A tyrosine on one of the target's helices stood out at this site, the only large aromatic ring among isoleucines, a leucine and a methionine, with charged residues around the edges. The target was a tail assembly chaperone from an unclassified Caudoviricetes phage, possibly just one domain of it.

Target sequence: MVAKKTKQLGMTDLFAMQTQVTQFPITEKPSEGTKEPKEIGFVYAKEFTSLDRSNIHKMIDGDDTRIPATYIMHSICDADGDMLFKAETEEETKEIFTKIRKMPDHIVGQMLAAVMTVNDMDEKKTAKN

The starting design was a 63-residue minibinder: MTVHERAVRLFRELRRERGDVSPAEVLESLSPSEPDYSDLALELLRRQHRRAAGLPVDDEYED

Here is the predicted structure of the unmutated complex.
């Protein structure tokens, strides 16, 4: 393996770094006799900022049932990385959260996969290391 | 078979084929048509969240 020499990153370098935004296809629920899922649209998902991670942990507050909707709210976005499920008030946040939890399961599952893919955090190495 | 057990089995199979794989890579190997796709995605995200939160996780995917 060839190691590349790198430089010390300055403040300007660090603040210019941006989170990744990636497009993911959404396919319809499979039907009997269909082998290839039909794409019906797409979503964008973004990498979490440090603030997003703090907010995610606070919103979940140790209640695992809140995990999927919380992660979706903080990652699914438009092409510019602006959250799609954004809310201005606490009441709006609760309403959106509830609506996400009532979405079709096969759509939610694909959004969860997108969130995990763009936020590929620390599972590539086995947990033993 | 539980979703947890299904996830463990799938992870083991892919690790045997490819070596070190992540949960995201496990889901990439599946079609959204897979019967348990959404349940597997949820279980894998739950595990990832608990690791990030410093909470206990099971030792699945380690066999």
């Amino acid at each position: 393996m060839v190691a590349k020499k790198t430089k010390q990153l300055g403040m300007t370098d660090l603040f210019a770094m941006q989170t990744q935004v990636t497009q993911f296809p959404i396919t319809e629920k499979p039907s009997e006799g269909t082998k290839e899922p039909k794409e019906i649209g797409f979503v964008y998902a973004k990498e979490f900022t440090s603030l997003d991670r703090s907010n995610i942990h606070k919103m979940i507050d140790g209640d695992d049932t809140r995990i999927p909707a919380t992660y979706i709210m903080h990652s699914i976005c438009d092409a510019d990385g602006d959250m799609l499920f954004k809310a201005e008030t606490e009441e709006e946040t609760k309403e959106i959260f509830t609506k996400i939890r009532k979405m079709p399961d096969h759509i939610v599952g694909q959004m969860l996969a997108a969130v995990m893919t763009v936020n590929d955090m620390d599972e590539k190495k086995t947990a033993k290391n | 078979m539980t979703v947890h057990e299904r996830a463990v089995r799938l992870f083991r199979e892919l690790r045997r084929e490819r070596g070190d794989v992540s949960p995201a890579e496990v889901l990439e190997s599946l079609s959204p048509s897979e019967p348990d796709y959404s349940d597997l995605a949820l279980e894998l995200l739950r595990r990832q969240h608990r690791r990030a939160a410093g909470l206990p996780v099971d030792d699945e995917y380690e066999d």

All structures and all rises and falls in binding were computed, and none was checked by experiment. Each design was made from, and compared with, the best one so far, called the reference. Swaps always refer to the binder.

## Design 1: position 38

Ser38Tyr lowered predicted affinity. In helix 3, the serine had rested against the target's Asp105 and hydrogen-bonded to its backbone. The variant could not be placed reliably, so what the much larger ring did here remained unclear.

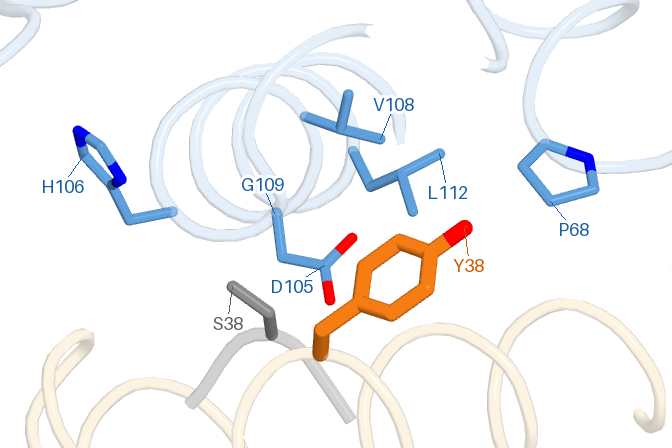
Ser38Tyr near target Pro68, Asp105 and Val108, with the old side chain in gray, the new one in orange and target residues in blue. Here and below, any dashes link polar atoms that lie close in one sampled model; some don't hold up in repeat predictions, and the text doesn't count them.

## Design 2: position 49

With His49Gln, predicted affinity fell. This helix 3 histidine had lain against the target's Ile60, Ile67 and Tyr71 and hydrogen-bonded to the tyrosine. No convincing complex emerged. Glutamine can form hydrogen bonds too, but probably could not replace the flat packing surface of a ring.

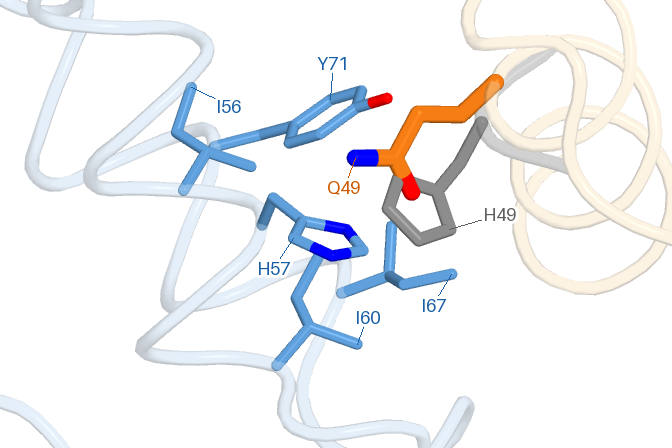
His49Gln beside target Ile60, Ile67 and Tyr71.

## Design 3: positions 15 and 28

Arg15Gln/Glu28Tyr also had lower predicted affinity. Arg15, in helix 1, had made no consistent contact, and Glu28, in helix 2, had only grazed the target's Thr117. The variant's binding mode was uncertain, and such sparse contacts did not explain the loss.

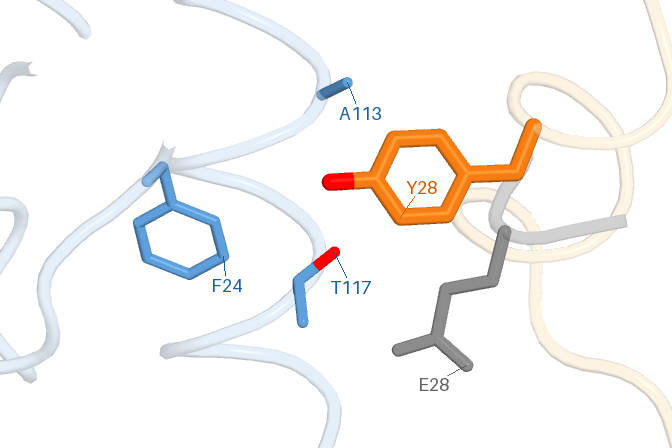
Glu28Tyr with target Phe24, Ala113 and Thr117.

## Design 4: positions 27 and 45

Predicted affinity dropped with Leu27Ile/Leu45Ile. Leu27, in helix 2, had covered the target's Ala113 and Met116, while Leu45, in helix 3, had reached Ile67, Tyr71 and Met116. Isoleucine is just as hydrophobic but branches closer to the backbone, so shape may have mattered. The model gave no dependable arrangement, and neither swap could be singled out.

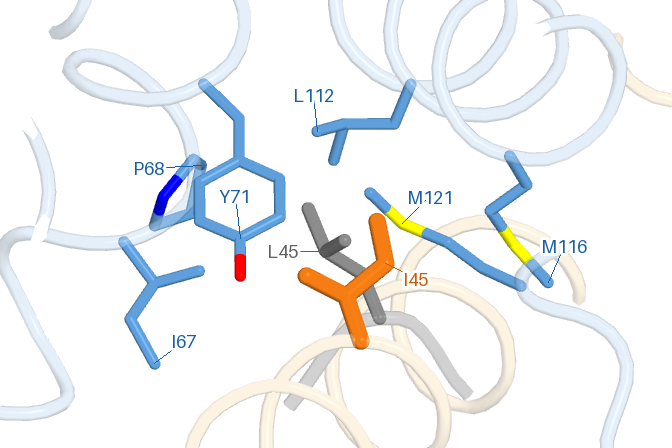
Leu45Ile among target Ile67, Tyr71, Leu112 and Met116.

## Design 5: position 42

Leu42Asp gave lower predicted affinity. From helix 3, the leucine had packed against the target's Pro68 and Leu112. The variant found no clear docking position, plausibly because a carboxylate is costly to bury against nonpolar side chains.

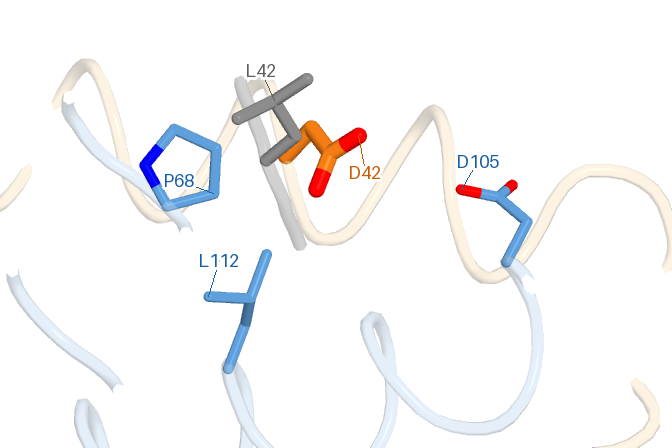
Leu42Asp, with the variant laid onto the earlier design's pose, near target Pro68, Asp105 and Leu112.

## Design 6: position 49

His49Asn reduced predicted affinity and left the binder's placement in doubt. Asparagine can mimic one of histidine's ring nitrogens, but offers less surface to the target's Ile60, Ile67 and Tyr71. With both amides faring poorly, polarity alone seemed insufficient here.

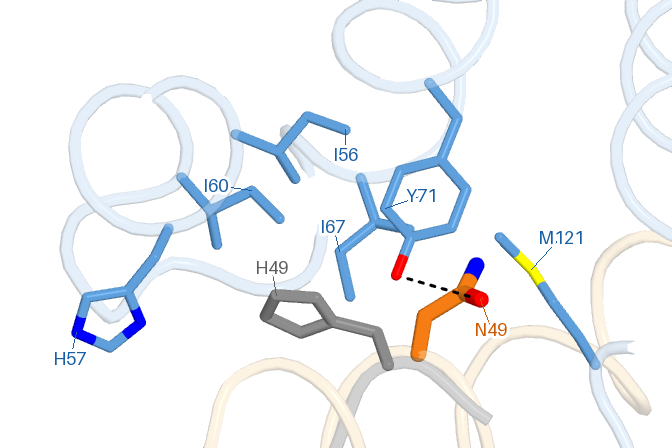
His49Asn facing target Ile60, Ile67 and Tyr71.

## Design 7: position 20

Asp20His raised predicted affinity and became the reference. In the loop before helix 2, the aspartate had touched the target's Lys124 and hydrogen-bonded to the backbone of Lys125. Histidine instead hydrogen-bonded to Asp122 and lay along Asp122, Glu123 and Lys124.

Trading a negative charge for a ring that can donate a hydrogen bond probably suited this partly acidic stretch. The gain came even though the binder's Ser22 lost touch with target Lys124, and its Leu44 with Met116.

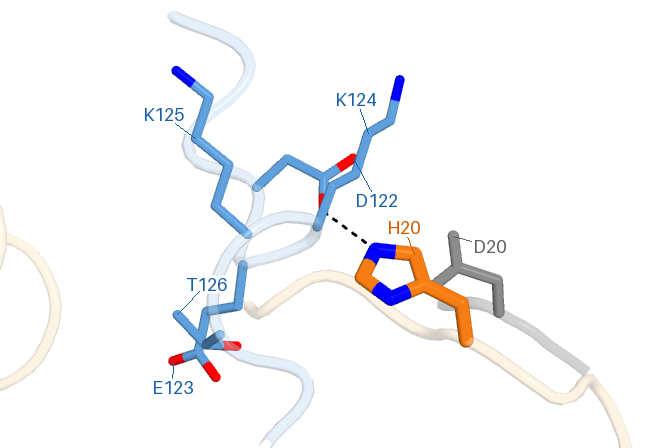
Asp20His alongside target Asp122, Glu123, Lys124 and Lys125.

## Design 8: position 37

Tyr37Leu made predicted affinity much lower. The tyrosine, early in helix 3, had lain over the target's Gly109 and Gln110. Glycine leaves a flat patch on a helix that an aromatic ring can cover well. Leucine presumably fitted it poorly, though there was no trustworthy complex to inspect.

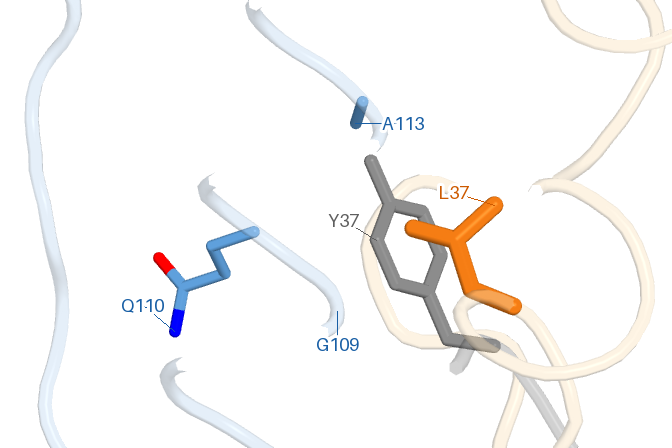
Tyr37Leu over target Gly109, Gln110 and Ala113.

## Design 9: positions 45 and 48

Leu45Ala/Gln48Phe brought a large rise in predicted affinity, and both swaps were carried forward. Leu45 had contacted the target's Ile67, Tyr71, Met116 and Met121, whereas Gln48, one turn along helix 3, had reached only Met121. Now the alanine sat against Leu112 and Met116, and the phenylalanine spanned Tyr71, Met116, Asn119 and Asp120.

Shrinking one side chain may have made room for the other's ring, but neither swap was tested alone. The pair came out ahead despite losing the Ser38 hydrogen bond to target Asp105 and the Arg50 salt bridge to target Asp64. An unfavorable approach of the binder's Asp39 to Asp105 also disappeared.

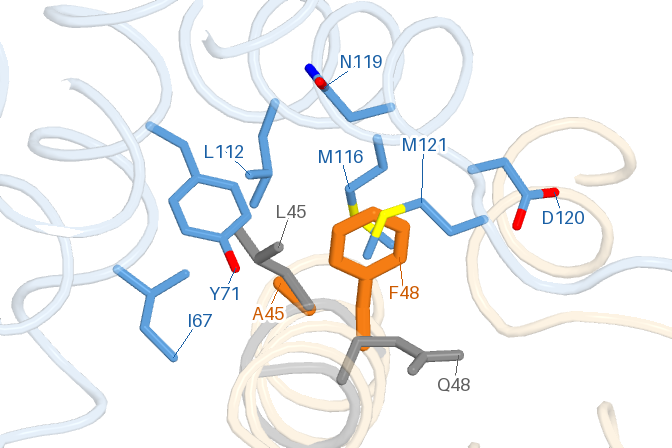
Leu45Ala/Gln48Phe amid target Tyr71, Leu112, Met116, Asn119 and Asp120.

## Design 10: positions 46 and 48

For Arg46Tyr/Phe48Tyr, predicted affinity was far lower. Arg46, in helix 3, had formed a salt bridge with the target's Asp64, which tyrosine cannot do. The other swap added a hydroxyl to the ring lying against target Tyr71 and Met116. Either could have hurt, and the variant's structure was too uncertain to say.

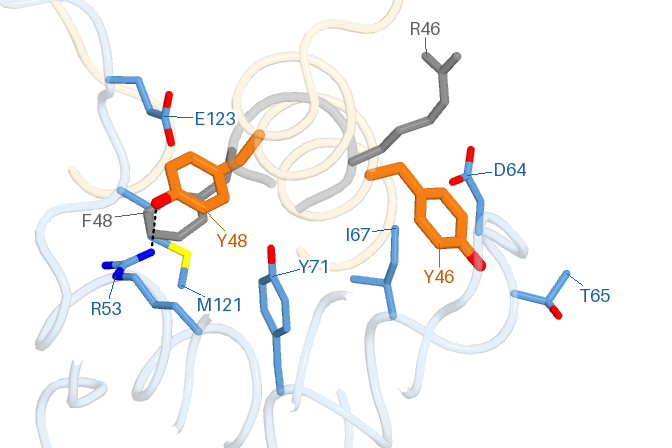
Arg46Tyr/Phe48Tyr with target Arg53, Asp64, Ile67 and Tyr71.

## Design 11: positions 27 and 28

Leu27Val/Glu28Tyr sharply lowered predicted affinity. Where leucine had touched the target's Ala113 and Met116, valine met Gly109, Gln110 and Ala113. Position 28 went from brushing target Thr117 to brushing Pro25.

The binder appeared to have shifted: its Pro32 left target Gln110, Tyr37 left Gly109, and Phe48 exchanged Asn119 for Glu123. Glu28Tyr had now featured in two losses, though never alone.

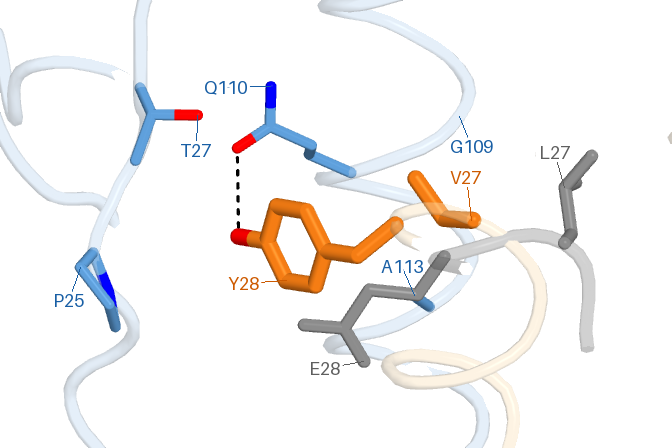
Leu27Val/Glu28Tyr, with the old binder laid onto the new pose, near target Pro25, Gly109, Gln110 and Ala113.

## Design 12: positions 33 and 45

A steep fall in predicted affinity followed Ser33Asn/Ala45Asn. Ser33, in a loop, had touched the target's Pro30, and Ala45 had nestled against Leu112 and Met116. No binding mode was well supported. A polar amide in that nonpolar spot seemed the likelier cause, but the swaps were not separated.

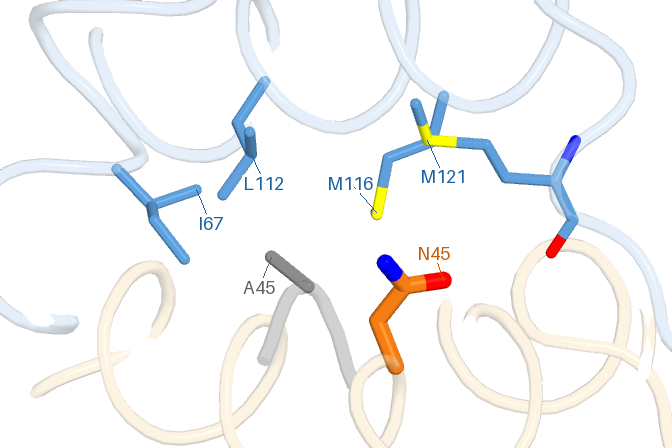
Ala45Asn next to target Ile67, Leu112 and Met116.

## Design 13: positions 20 and 48

His20Asn/Phe48Ile left predicted affinity far below the reference. Two rings went at once: the histidine that hydrogen-bonded to target Asp122 and touched Lys124, and the phenylalanine that stretched from target Tyr71 to Asp120. The smaller replacements probably covered less surface, although their positions could not be established.

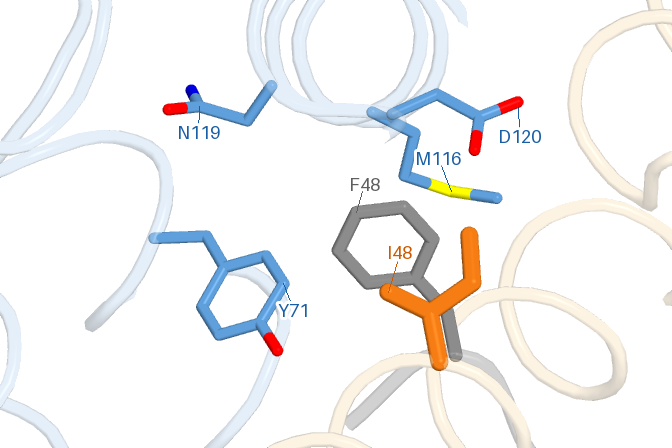
Phe48Ile with target Tyr71, Met116, Asn119 and Asp120.

## Design 14: position 27

Predicted affinity was lower with Leu27Phe. The ring kept leucine's partners, target Ala113 and Met116, but its neighbors rearranged. The binder's Phe11 gained contact with target Glu123, and Pro23 with Met116 and Thr117. Meanwhile Ser22 lost its hydrogen bond to target Asp120 and its contact with Asp122, and Ala24 came off Met116. The extra bulk may have pushed helix 2 out of its seat.

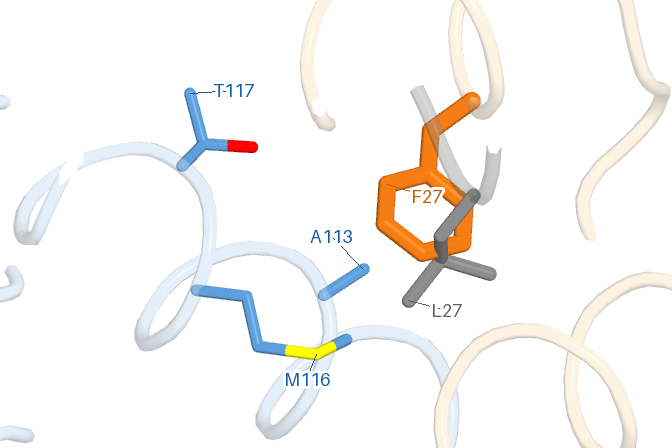
Leu27Phe, with the old binder laid onto the new pose, against target Ala113, Met116 and Thr117.

## Design 15: positions 37 and 48

Tyr37Phe/Phe48Tyr, which removed one hydroxyl and added another, had much lower predicted affinity. Ring 37 moved from the target's Gly109 and Gln110 to Gln110 and Ala113. Ring 48 kept Tyr71, Asn119 and Asp120 and gained a hydrogen bond to Arg53, but lost Met116.

Elsewhere, the binder's Ser38 regained its bond to target Asp105, Ser22 left Asp122, and Glu25 moved away from the like-charged Asp120. The new hydrogen bonds apparently did not repay the altered packing, though which swap cost more was unknown.

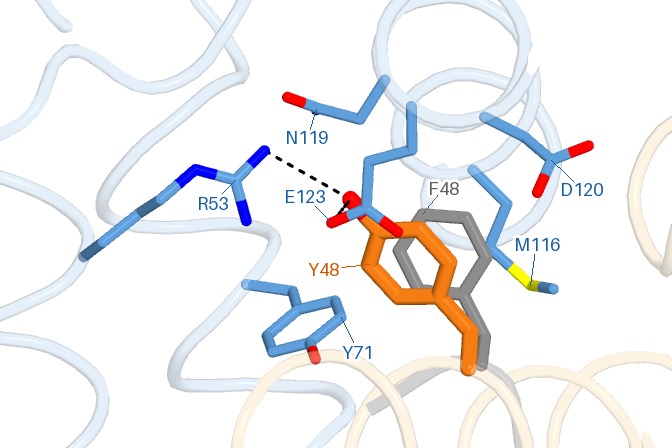
Phe48Tyr among target Arg53, Tyr71, Met116, Asn119 and Asp120.

## Design 16: position 27

On its own, Leu27Val gave higher predicted affinity and became the reference. Valine kept the contacts with target Ala113 and Met116. The binder's Ser38 recovered its hydrogen bond to the backbone of target Asp105, although Asp39 again came near that residue's negative charge.

A smaller side chain may have let the binder settle more closely, consistent with the loss seen for phenylalanine. The result also pointed to Glu28Tyr, alone or in combination with valine, as the problem in design 11.

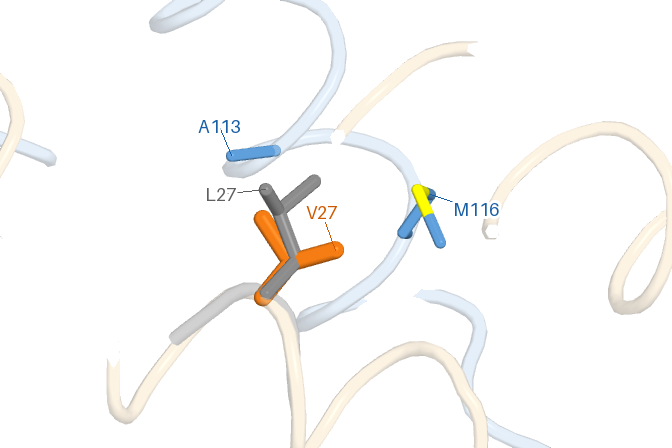
Leu27Val against target Ala113 and Met116.

## Design 17: positions 15 and 38

Arg15Asp/Ser38Ile lowered predicted affinity greatly, and the complex was poorly defined. Isoleucine lacks the hydroxyl with which serine could bond to the backbone of target Asp105. Arg15 had no lasting partner on the target, but reversing its charge might have disturbed the binder itself or made it too acidic for this surface. The two effects could not be disentangled.

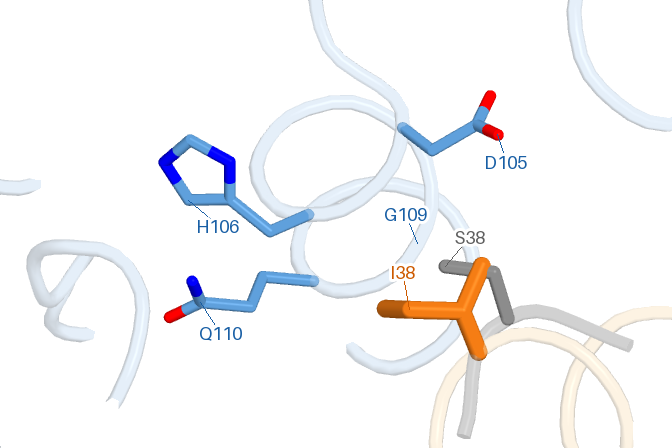
Ser38Ile near target Asp105, His106, Gly109 and Gln110.

## Design 18: positions 38 and 51

With Ser38Tyr/Arg51Ile, predicted affinity rose, and both swaps were kept. Tyrosine gave up serine's hydrogen bond but packed against the target's Pro68, Asp105 and Val108, and the binder's Asp39 no longer sat near Asp105. Farther along helix 3, position 51 lost its salt bridge to target Asp122, and the isoleucine found no regular partner.

The broader packing at position 38 was a plausible source of the gain. Yet Ser38Tyr alone had lowered predicted affinity in the starting design, so any benefit probably depended on Arg51Ile or on the swaps accumulated since.

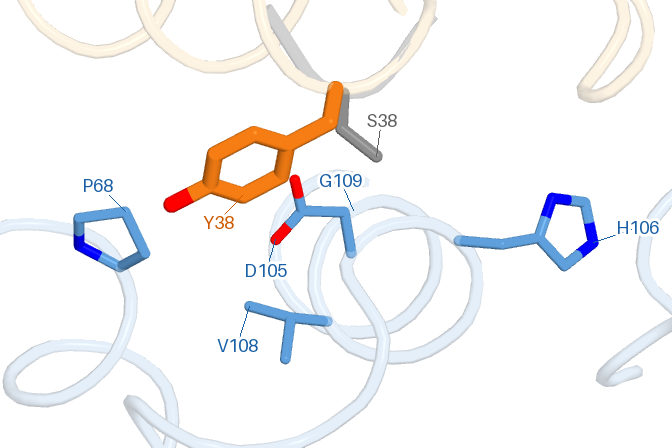
Ser38Tyr beside target Pro68, Asp105 and Val108.

## What the predictions favored

Design 18 was the best overall, with a confidently modelled interface and far higher predicted affinity than the start. It carried Asp20His/Leu27Val/Ser38Tyr/Leu45Ala/Gln48Phe/Arg51Ile.

Final sequence: MTVHERAVRLFRELRRERGHVSPAEVVESLSPSEPDYYDLALELARRFHRIAAGLPVDDEYED

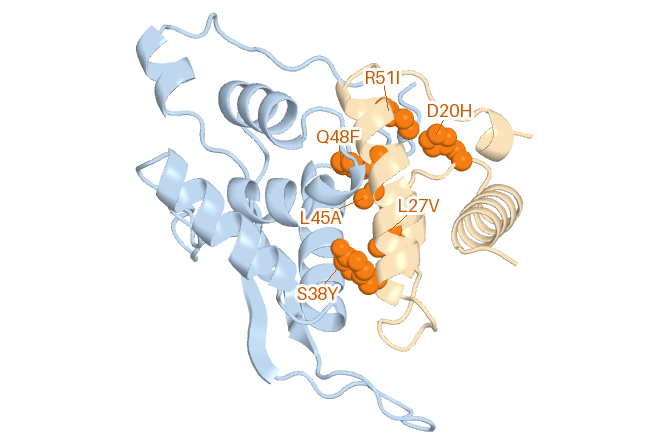
The whole final complex, with the target in pale blue, the binder in pale orange and side chains that differ from the start as orange spheres.

The predictions favored a binder that covered the target's Tyr71 and Met116 with rings and small nonpolar side chains. Helix 3 carried most of the interface: phenylalanine at 48 paired with alanine at 45, histidine at 49 for both packing and a hydrogen bond to Tyr71, leucine at 42 against Pro68, and tyrosine at 37 over Gly109. A tyrosine at 38 was favored only in the company of the other swaps. On helix 2, a compact valine at 27 suited target Ala113 and Met116. At the acidic edges, the binder's His20 and Ser22 hydrogen-bonded to Asp122 and Asp120, and Arg46 paired with Asp64.

The changes to avoid were a charge at 42, amides at 49, a bulky ring at 27 and leucine at 37. Tyrosine at 28, asparagine at 45, tyrosine or isoleucine at 48 and the loss of Arg15 or Arg46 also looked unfavorable, though each was seen only in a pair. Overall, well-fitted packing appeared to count for more in these models than extra hydrogen bonds or peripheral salt bridges.